# Reading a nanobody's interface with an alpha/beta hydrolase

A tryptophan on one of the target's helices offers its broad, flat ring at a site built mostly from loops. The target is an alpha/beta hydrolase family protein from Bacteroidota, possibly one domain of it, and the binder is a nanobody. All structures and binding effects here are computed by a model, with nothing measured.

Target sequence: MQVIFIQGAGEGAYEWDQPLVQSLQQQLQAGISFHYPPMPQEEAPGYQLWKTAILQELEAGEAPLVLIGHSLGGSVLLKLLSEEKVQKKIRALFLVSVPFWGEAEWQSPEFMLKDDFAKRLPAIDPVFIYHAEDDEVVDFAHHQRYAASLPRAVVRTFRQGGHEMVAAAKTLSDDINQLR

Starting nanobody: QVQLVESGGGSVQAGGSLRLSCAASGRTNYLFAYAWFRQAPGKERENVAVISTFDGSTYYAESVKGRFTISRDNAKNTVYLQMNSLKPEDTAVYYCAARYGTNIFKLRPSDYLYWGQGTQVTVSS

The predicted pose of the binder on its target:
Amino acid sequence: MQVIFIQGAGEGAYEWDQPLVQSLQQQLQAGISFHYPPMPQEEAPGYQLWKTAILQELEAGEAPLVLIGHSLGGSVLLKLLSEEKVQKKIRALFLVSVPFWGEAEWQSPEFMLKDDFAKRLPAIDPVFIYHAEDDEVVDFAHHQRYAASLPRAVVRTFRQGGHEMVAAAKTLSDDINQLR
Amino acid sequence: QVQLVESGGGSVQAGGSLRLSCAASGRTNYLFAYAWFRQAPGKERENVAVISTFDGSTYYAESVKGRFTISRDNAKNTVYLQMNSLKPEDTAVYYCAARYGTNIFKLRPSDYLYWGQGTQVTVSS
């Protein structure tokens, strides 16, 4: 089982996600491999550029795959899984502090999901939705939009954790370790 | 933890041009919407222009369309306001502001989390 973590966007985002990545790596059980690839042009991301990079990582990955998307990384994972054919088995999907594009604060047609995206997703069980109440970057209400679209998803909410969600590393590792 | 510093203000005769700069520093990696606001004496602070540094989309207040251009240099983490065909009515303190997210239609001062100190623009007739 291999975990692949997809970063958020913005100048320095790969490094800003390192504390969560490192804490996760320290807590995953032996026999679970972990891969944290850098995304191209993180400061000015494009959907097609990130999709291409991620599809290459999925093809090189050792199935079954556990996918974690933080922030924009989660948006891109959801969109590509709903629109592309991925042959690798996806054991689980974790959406961490993910903006729902088209909501008032987050406007970009390039990253918007189709209205029926949930019907287009491959069978992935479980899907997790992680969000902190004190997230100042992506409003907490965004997790409700995902939960409405993915009613069988497991929702994990935190009183504190901010956008980066470093404090959630233990819960995240526990959920991953139980997939074995 | 975020600092915005405006520069480029000054005095100019009507019809002239000025270029304002807003340099952002600190933990800016999720601040994708940048705006210029202005405040004339005795008036409320009003939106002039907004840019998304995420995708380059822009918004302009009707009073400045065709005269002002907002732009970005992501490598320098800097947003610019090119002001052409300046009018005495453009006299104000100009402020740079930033917020999380990419929405360029957030036009109220209360929509913005971080603010610069302001730079004076004076247009003489």

Numbering is sequential along each chain, not by an antibody scheme. Each round substitutes residues in the running best and is compared with it.

## CDR1 and CDR3 near the target's W16 and E105

What follows from N to V at position 29 together with K to R at position 106? The binder's N29, in CDR1, lies against the target's G10 and W16, while its K106, in CDR3, has no lasting contact.

The pair is expected to enhance affinity and becomes the running best. V29 rests on the target's A13 and W16, and R106 forms a salt bridge with its E105. The binder's N74 and R99 also gain packing on target E43 and E105, respectively. Either the nonpolar fit or the charge pair could be responsible.

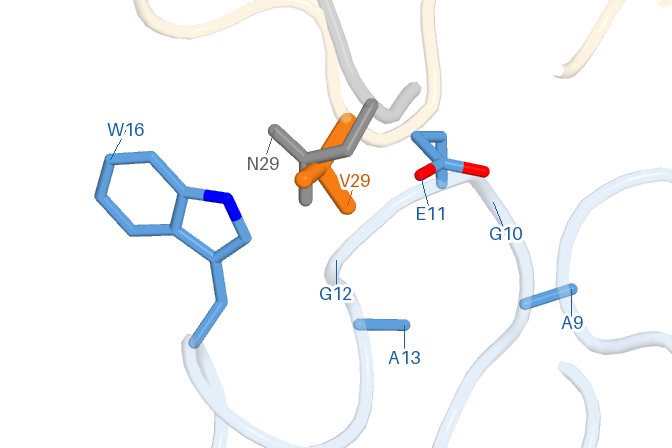
N to V at position 29, with the old side chain gray, the new one orange, and target residues including G10, A13 and W16 blue. In every panel, a dashed line is a polar contact in that particular model; the text follows the consensus of the predictions, so the two can differ.

How does Y to W at position 30 fare? This CDR1 tyrosine touches the target's G8, A9, S71, V137 and H163.

The predicted effect is positive, and W30 is kept. It hydrogen-bonds to the backbone of target A9 and packs against W16, H70, V137, H163 and E164, while the binder's V29 gains target G10. The larger ring probably bridges this partly aromatic surface better.

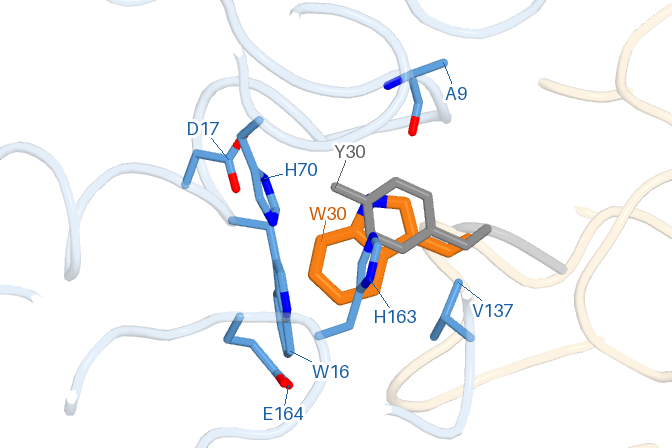
Y to W at position 30, beside target A9, W16, H70, V137, H163 and E164.

What does F to N at position 105 do? The binder's F105, in CDR3, makes no consistent contact with the target.

The computed effect is neutral, so the running best stands. The asparagine finds no partner either, which may explain why such different side chains score alike.

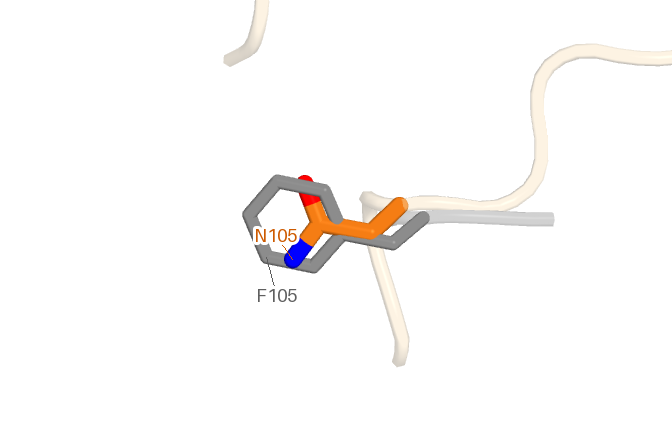
F to N at position 105, with no target residue near enough to draw.

What about W to K at position 30 with F to Y at position 32? The binder's W30 spans the surface from target W16 to H163, and its F32, also in CDR1, covers target A9, G10 and W106.

The pair is predicted to destabilize the complex greatly and is dropped. K30 keeps the backbone hydrogen bond but loses target H70 and E164. Y32 hydrogen-bonds to the target's A9 backbone but packs only on W106. The binder's V29 also loses target G10, and its N74 loses E43. Lost packing seems to outweigh the added bond, though neither substitution can be singled out.

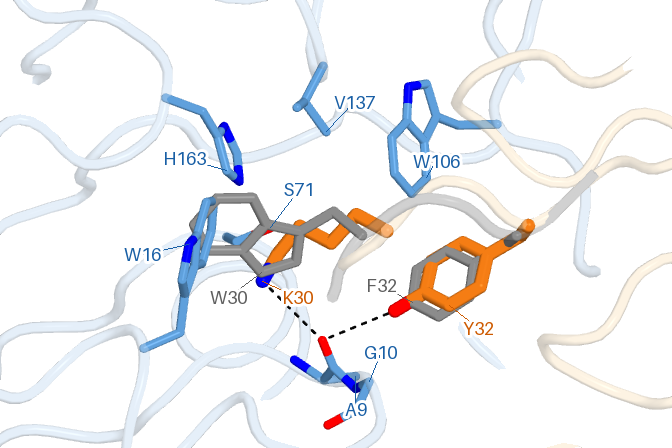
W to K at position 30 and F to Y at position 32, among target A9, G10, W16, W106, V137 and H163.

How does V to W at position 29 compare? The valine nestles against the target's G10, A13 and W16.

It is far inferior by the score, and valine stays. W29 still touches target W16 and hydrogen-bonds to the E11 backbone, but leaves G10 and A13, while the binder's N74 loses its packing on target E43. The ring is probably too bulky to sit where valine does.

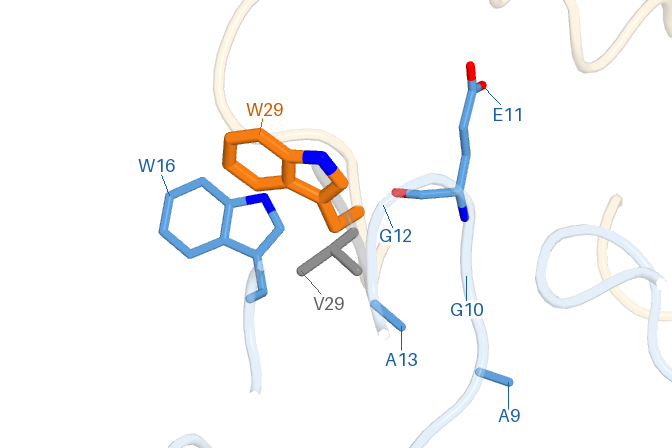
V to W at position 29, near target G10, E11, A13 and W16.

## CDR2 and the loops on either side

What happens with F to D at position 54? This CDR2 phenylalanine sits among the target's P45, L72, W101 and F111.

The substitution is computed to be strongly unfavorable and is discarded. The model cannot place the binder reliably, so no new contacts can be described. A small, charged side chain presumably suits this hydrophobic pocket poorly.

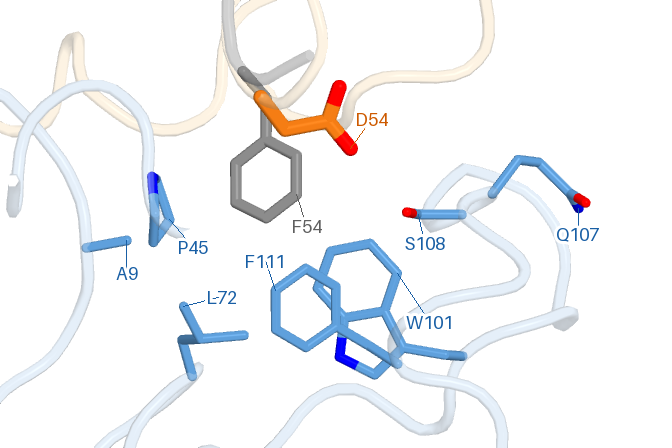
F to D at position 54, overlaid on the earlier pose with target P45, L72, W101 and F111.

Back in CDR1, what is the effect of V to M at position 29? The valine again starts against target G10, A13 and W16.

Methionine is expected to reduce affinity and is not kept. It reaches target A13 and W16 but not G10, and the binder's T102 loses its packing on target W106. Being nonpolar seems insufficient here, with a compact shape mattering too.

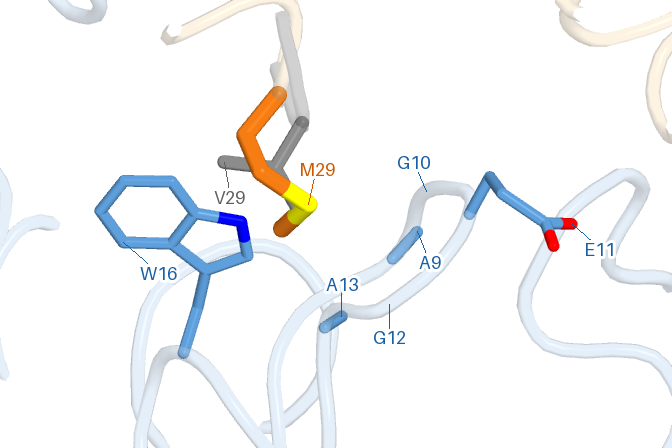
V to M at position 29, near target G10, A13 and W16.

What comes of G to E at position 101 with L to F at position 113? In CDR3, the binder's G101 only grazes target E105 and W106, and its L113 just brushes target E136.

The predicted effect is strongly negative, leaving the running best unchanged. The nanobody docks differently, with E101 making a backbone-to-backbone hydrogen bond to target V155 and F113 lying on target R152. A glutamate may be crowded or repelled beside the target's E105, but the phenylalanine could also contribute.

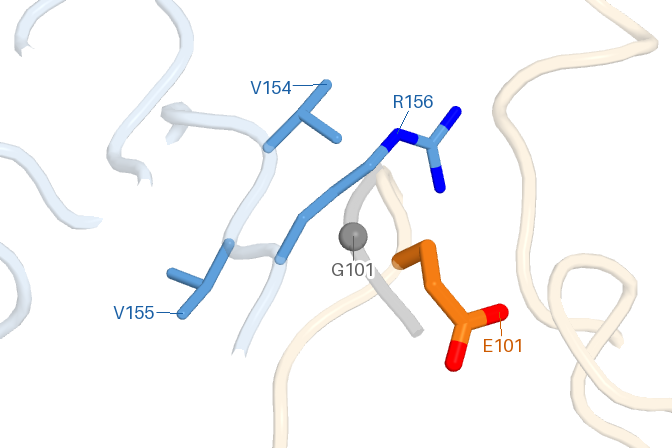
G to E at position 101, with the old binder overlaid on the new pose beside target V154, V155 and R156.

And F to L at position 54 with G to R at position 101? The binder's F54 occupies the hydrophobic pocket, and its G101 lightly touches target E105 and W106.

This pair is far inferior by the score and is set aside. No trustworthy binding pose emerges. Leucine may underfill the pocket, or position 101 may lack room for a long side chain of either charge. The paired test cannot separate these explanations.

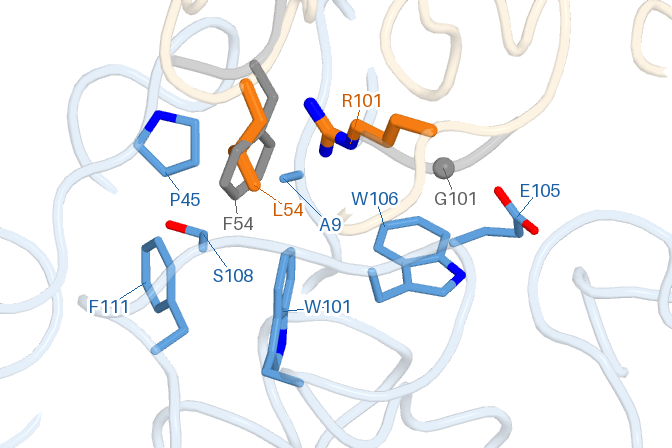
F to L at position 54 and G to R at position 101, overlaid on the earlier pose with target P45, W101, E105, W106 and F111.

## The ends of CDR1 and the start of CDR3

How do T to V at position 28 and R to K at position 99 fare together? The binder's T28, in CDR1, has no regular target contact, while its R99, in CDR3, packs against target E105 and forms a salt bridge with it.

They are predicted to stabilize the complex, and both are carried forward. V28 stays clear of the target, and K99 keeps the salt bridge without the packing. These contacts do not explain the gain.

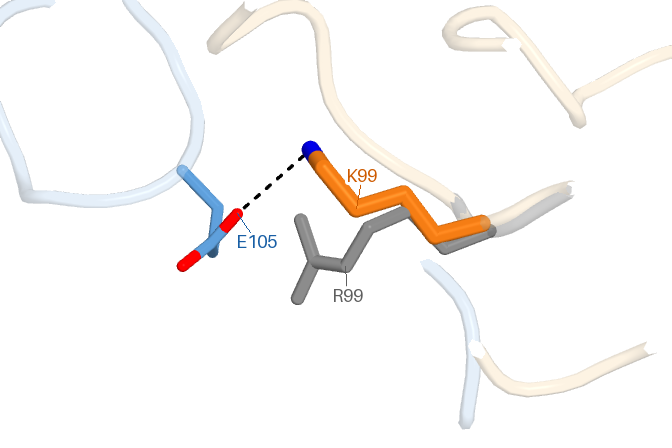
R to K at position 99, beside target E105.

What does A to L at position 33 bring? This CDR1 alanine has no persistent contact with the target.

The substitution is computed to be favorable and joins the running best. L33 has no such contact either, but the binder's W30 picks up packing on target H70 again, and its R106 gains a hydrogen bond to the target's A104 backbone. Leucine may act indirectly by supporting the binding loops.

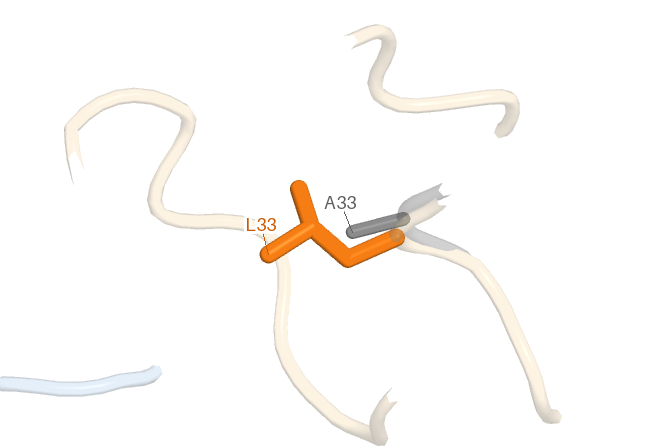
A to L at position 33, with no target residue near enough to draw.

## Around the target's E136 and V137

What follows from F to D at position 32 with Y to W at position 100? The binder's F32 covers target A9, G10 and W106. Its Y100, in CDR3, hydrogen-bonds to target E136 and rests on E136 and V137.

The pair is expected to reduce affinity sharply and is dropped. The model finds no dependable pose. Aspartate puts a charge on a nonpolar patch and tryptophan replaces a hydroxyl-bearing ring with a larger one, so either could be the cause.

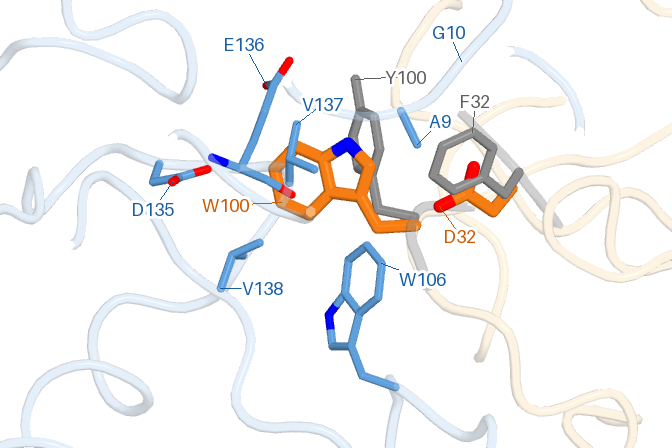
F to D at position 32 and Y to W at position 100, overlaid on the earlier pose with target A9, G10, W106, E136 and V137.

What about R to K at position 27 with N to S at position 103? The binder's R27, in CDR1, forms salt bridges with target E136 and E164. Its N103, in CDR3, hydrogen-bonds to the backbone of target A104 and E105 and packs on E105 and Q107.

The predicted effect is negative, and neither is kept. K27 holds target E164 and touches W16 but loses E136. S103 retains the contacts with target E105 but loses A104 and Q107. Both shorter side chains give up polar partners, which plausibly explains the decline.

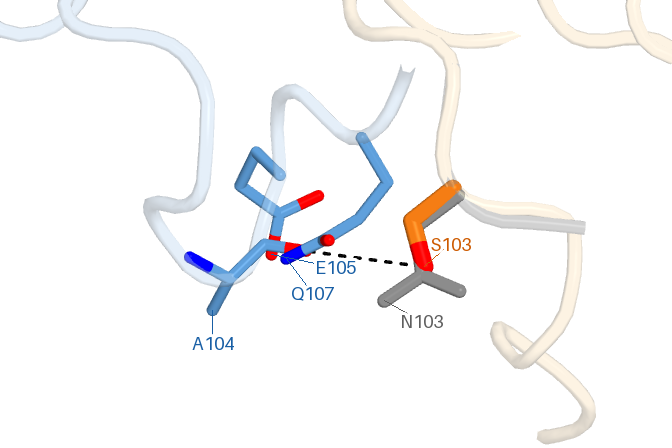
N to S at position 103, beside target A104, E105 and Q107.

How does Y to K at position 100 compare? The tyrosine lies on target E136 and V137, with a hydrogen bond to E136.

Lysine is inferior by the score, so tyrosine remains. K100 keeps target V137 and forms a salt bridge with D139, but leaves E136. The binder's F54 and D55 gain contacts with target S108, while its W30 loses H70. The new charge pair apparently does not repay the lost ring and hydrogen bond.

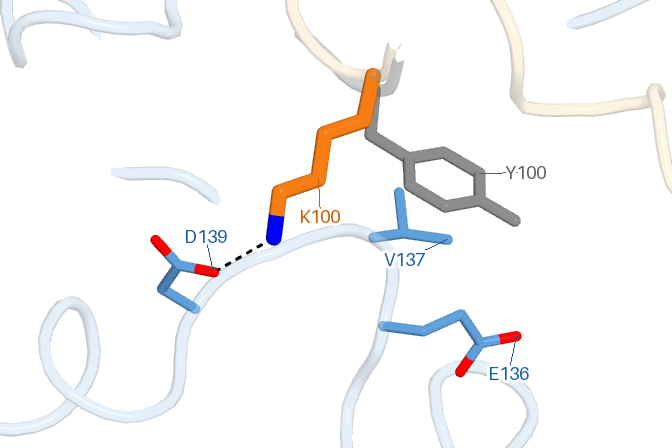
Y to K at position 100, near target E136, V137 and D139.

## CDR1 over the target's G10 and W16

What happens with V to N at position 29 and W to Y at position 30, both starting residues? The binder's V29 touches target G10, A13 and W16, and its W30 touches W16, H70, V137, H163 and E164.

The pair is predicted to destabilize the complex and is discarded. N29 reaches only target W16, and Y30 only V137 and H163. The smaller packed surface is the likely cost, in agreement with the earlier rounds at these positions.

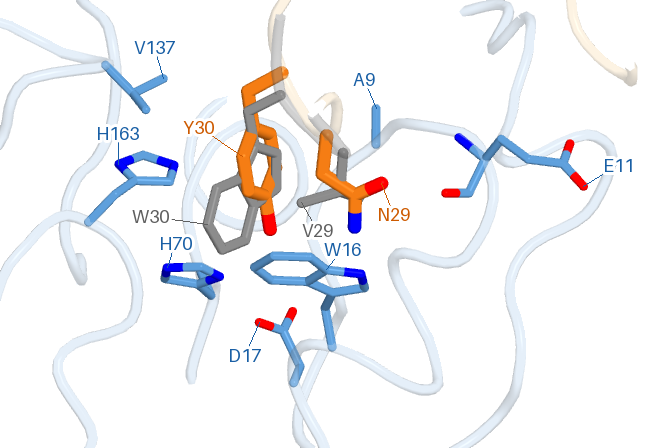
V to N at position 29 and W to Y at position 30, among target A9, W16, H70, V137 and H163.

What is the effect of F to V at position 32? The phenylalanine lies across target A9, G10 and W106.

The substitution is computed to be unfavorable, and phenylalanine stays. V32 makes no lasting target contact. Although nonpolar, it is probably too short to reach the patch.

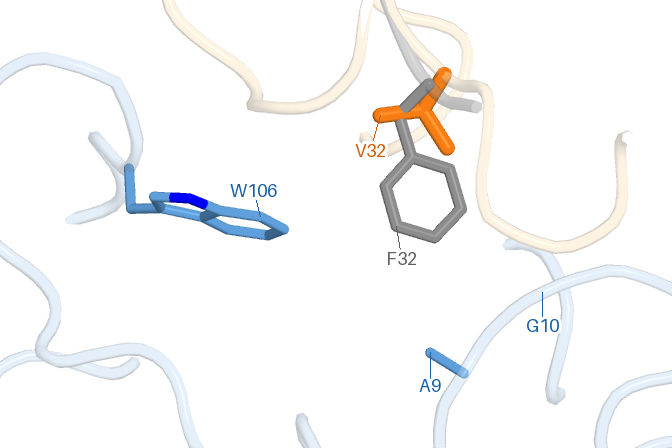
F to V at position 32, near target A9, G10 and W106.

## What this target wants from a binder

The best design overall carries V28, V29, W30, L33, K99 and R106. It is far superior to the start by the score, and its interface is predicted with confidence.

Final nanobody: QVQLVESGGGSVQAGGSLRLSCAASGRVVWLFLYAWFRQAPGKERENVAVISTFDGSTYYAESVKGRFTISRDNAKNTVYLQMNSLKPEDTAVYYCAAKYGTNIFRLRPSDYLYWGQGTQVTVSS

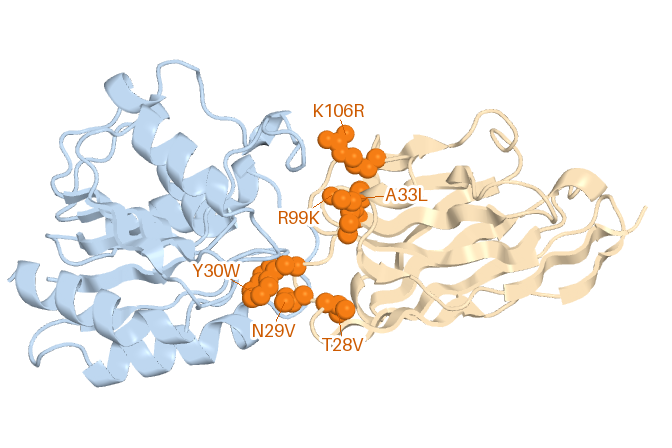
The final complex, with the target pale blue, the binder pale orange, and side chains that differ from the start as orange spheres.

The predictions favor close nonpolar packing at binder positions 29, 30, 32 and 54. That means a compact valine at 29 against target G10, A13 and W16, and tryptophan at 30 reaching from W16 to H163. Phenylalanine suits both 32, over target A9, G10 and W106, and 54, in the pocket of P45, L72, W101 and F111.

Around this core, the favored binder meets target E136 with R27 and Y100, E164 with R27, and E105 with K99 and R106. Its T102 and N103 hydrogen-bond to the target's backbone between A104 and Q107, and its L33 seems to help from behind the interface. Several of these residues changed only in pairs, and T102 never changed, so their individual worth is uncertain.

The predictions argue against long or bulky side chains at binder position 29, and against trading the rings at 30, 32, 54 or 100 for smaller or charged groups. Glycine is the cautious choice at 101, although its replacements came only in pairs. A new hydrogen bond or salt bridge is not expected to help when it costs well-fitted packing.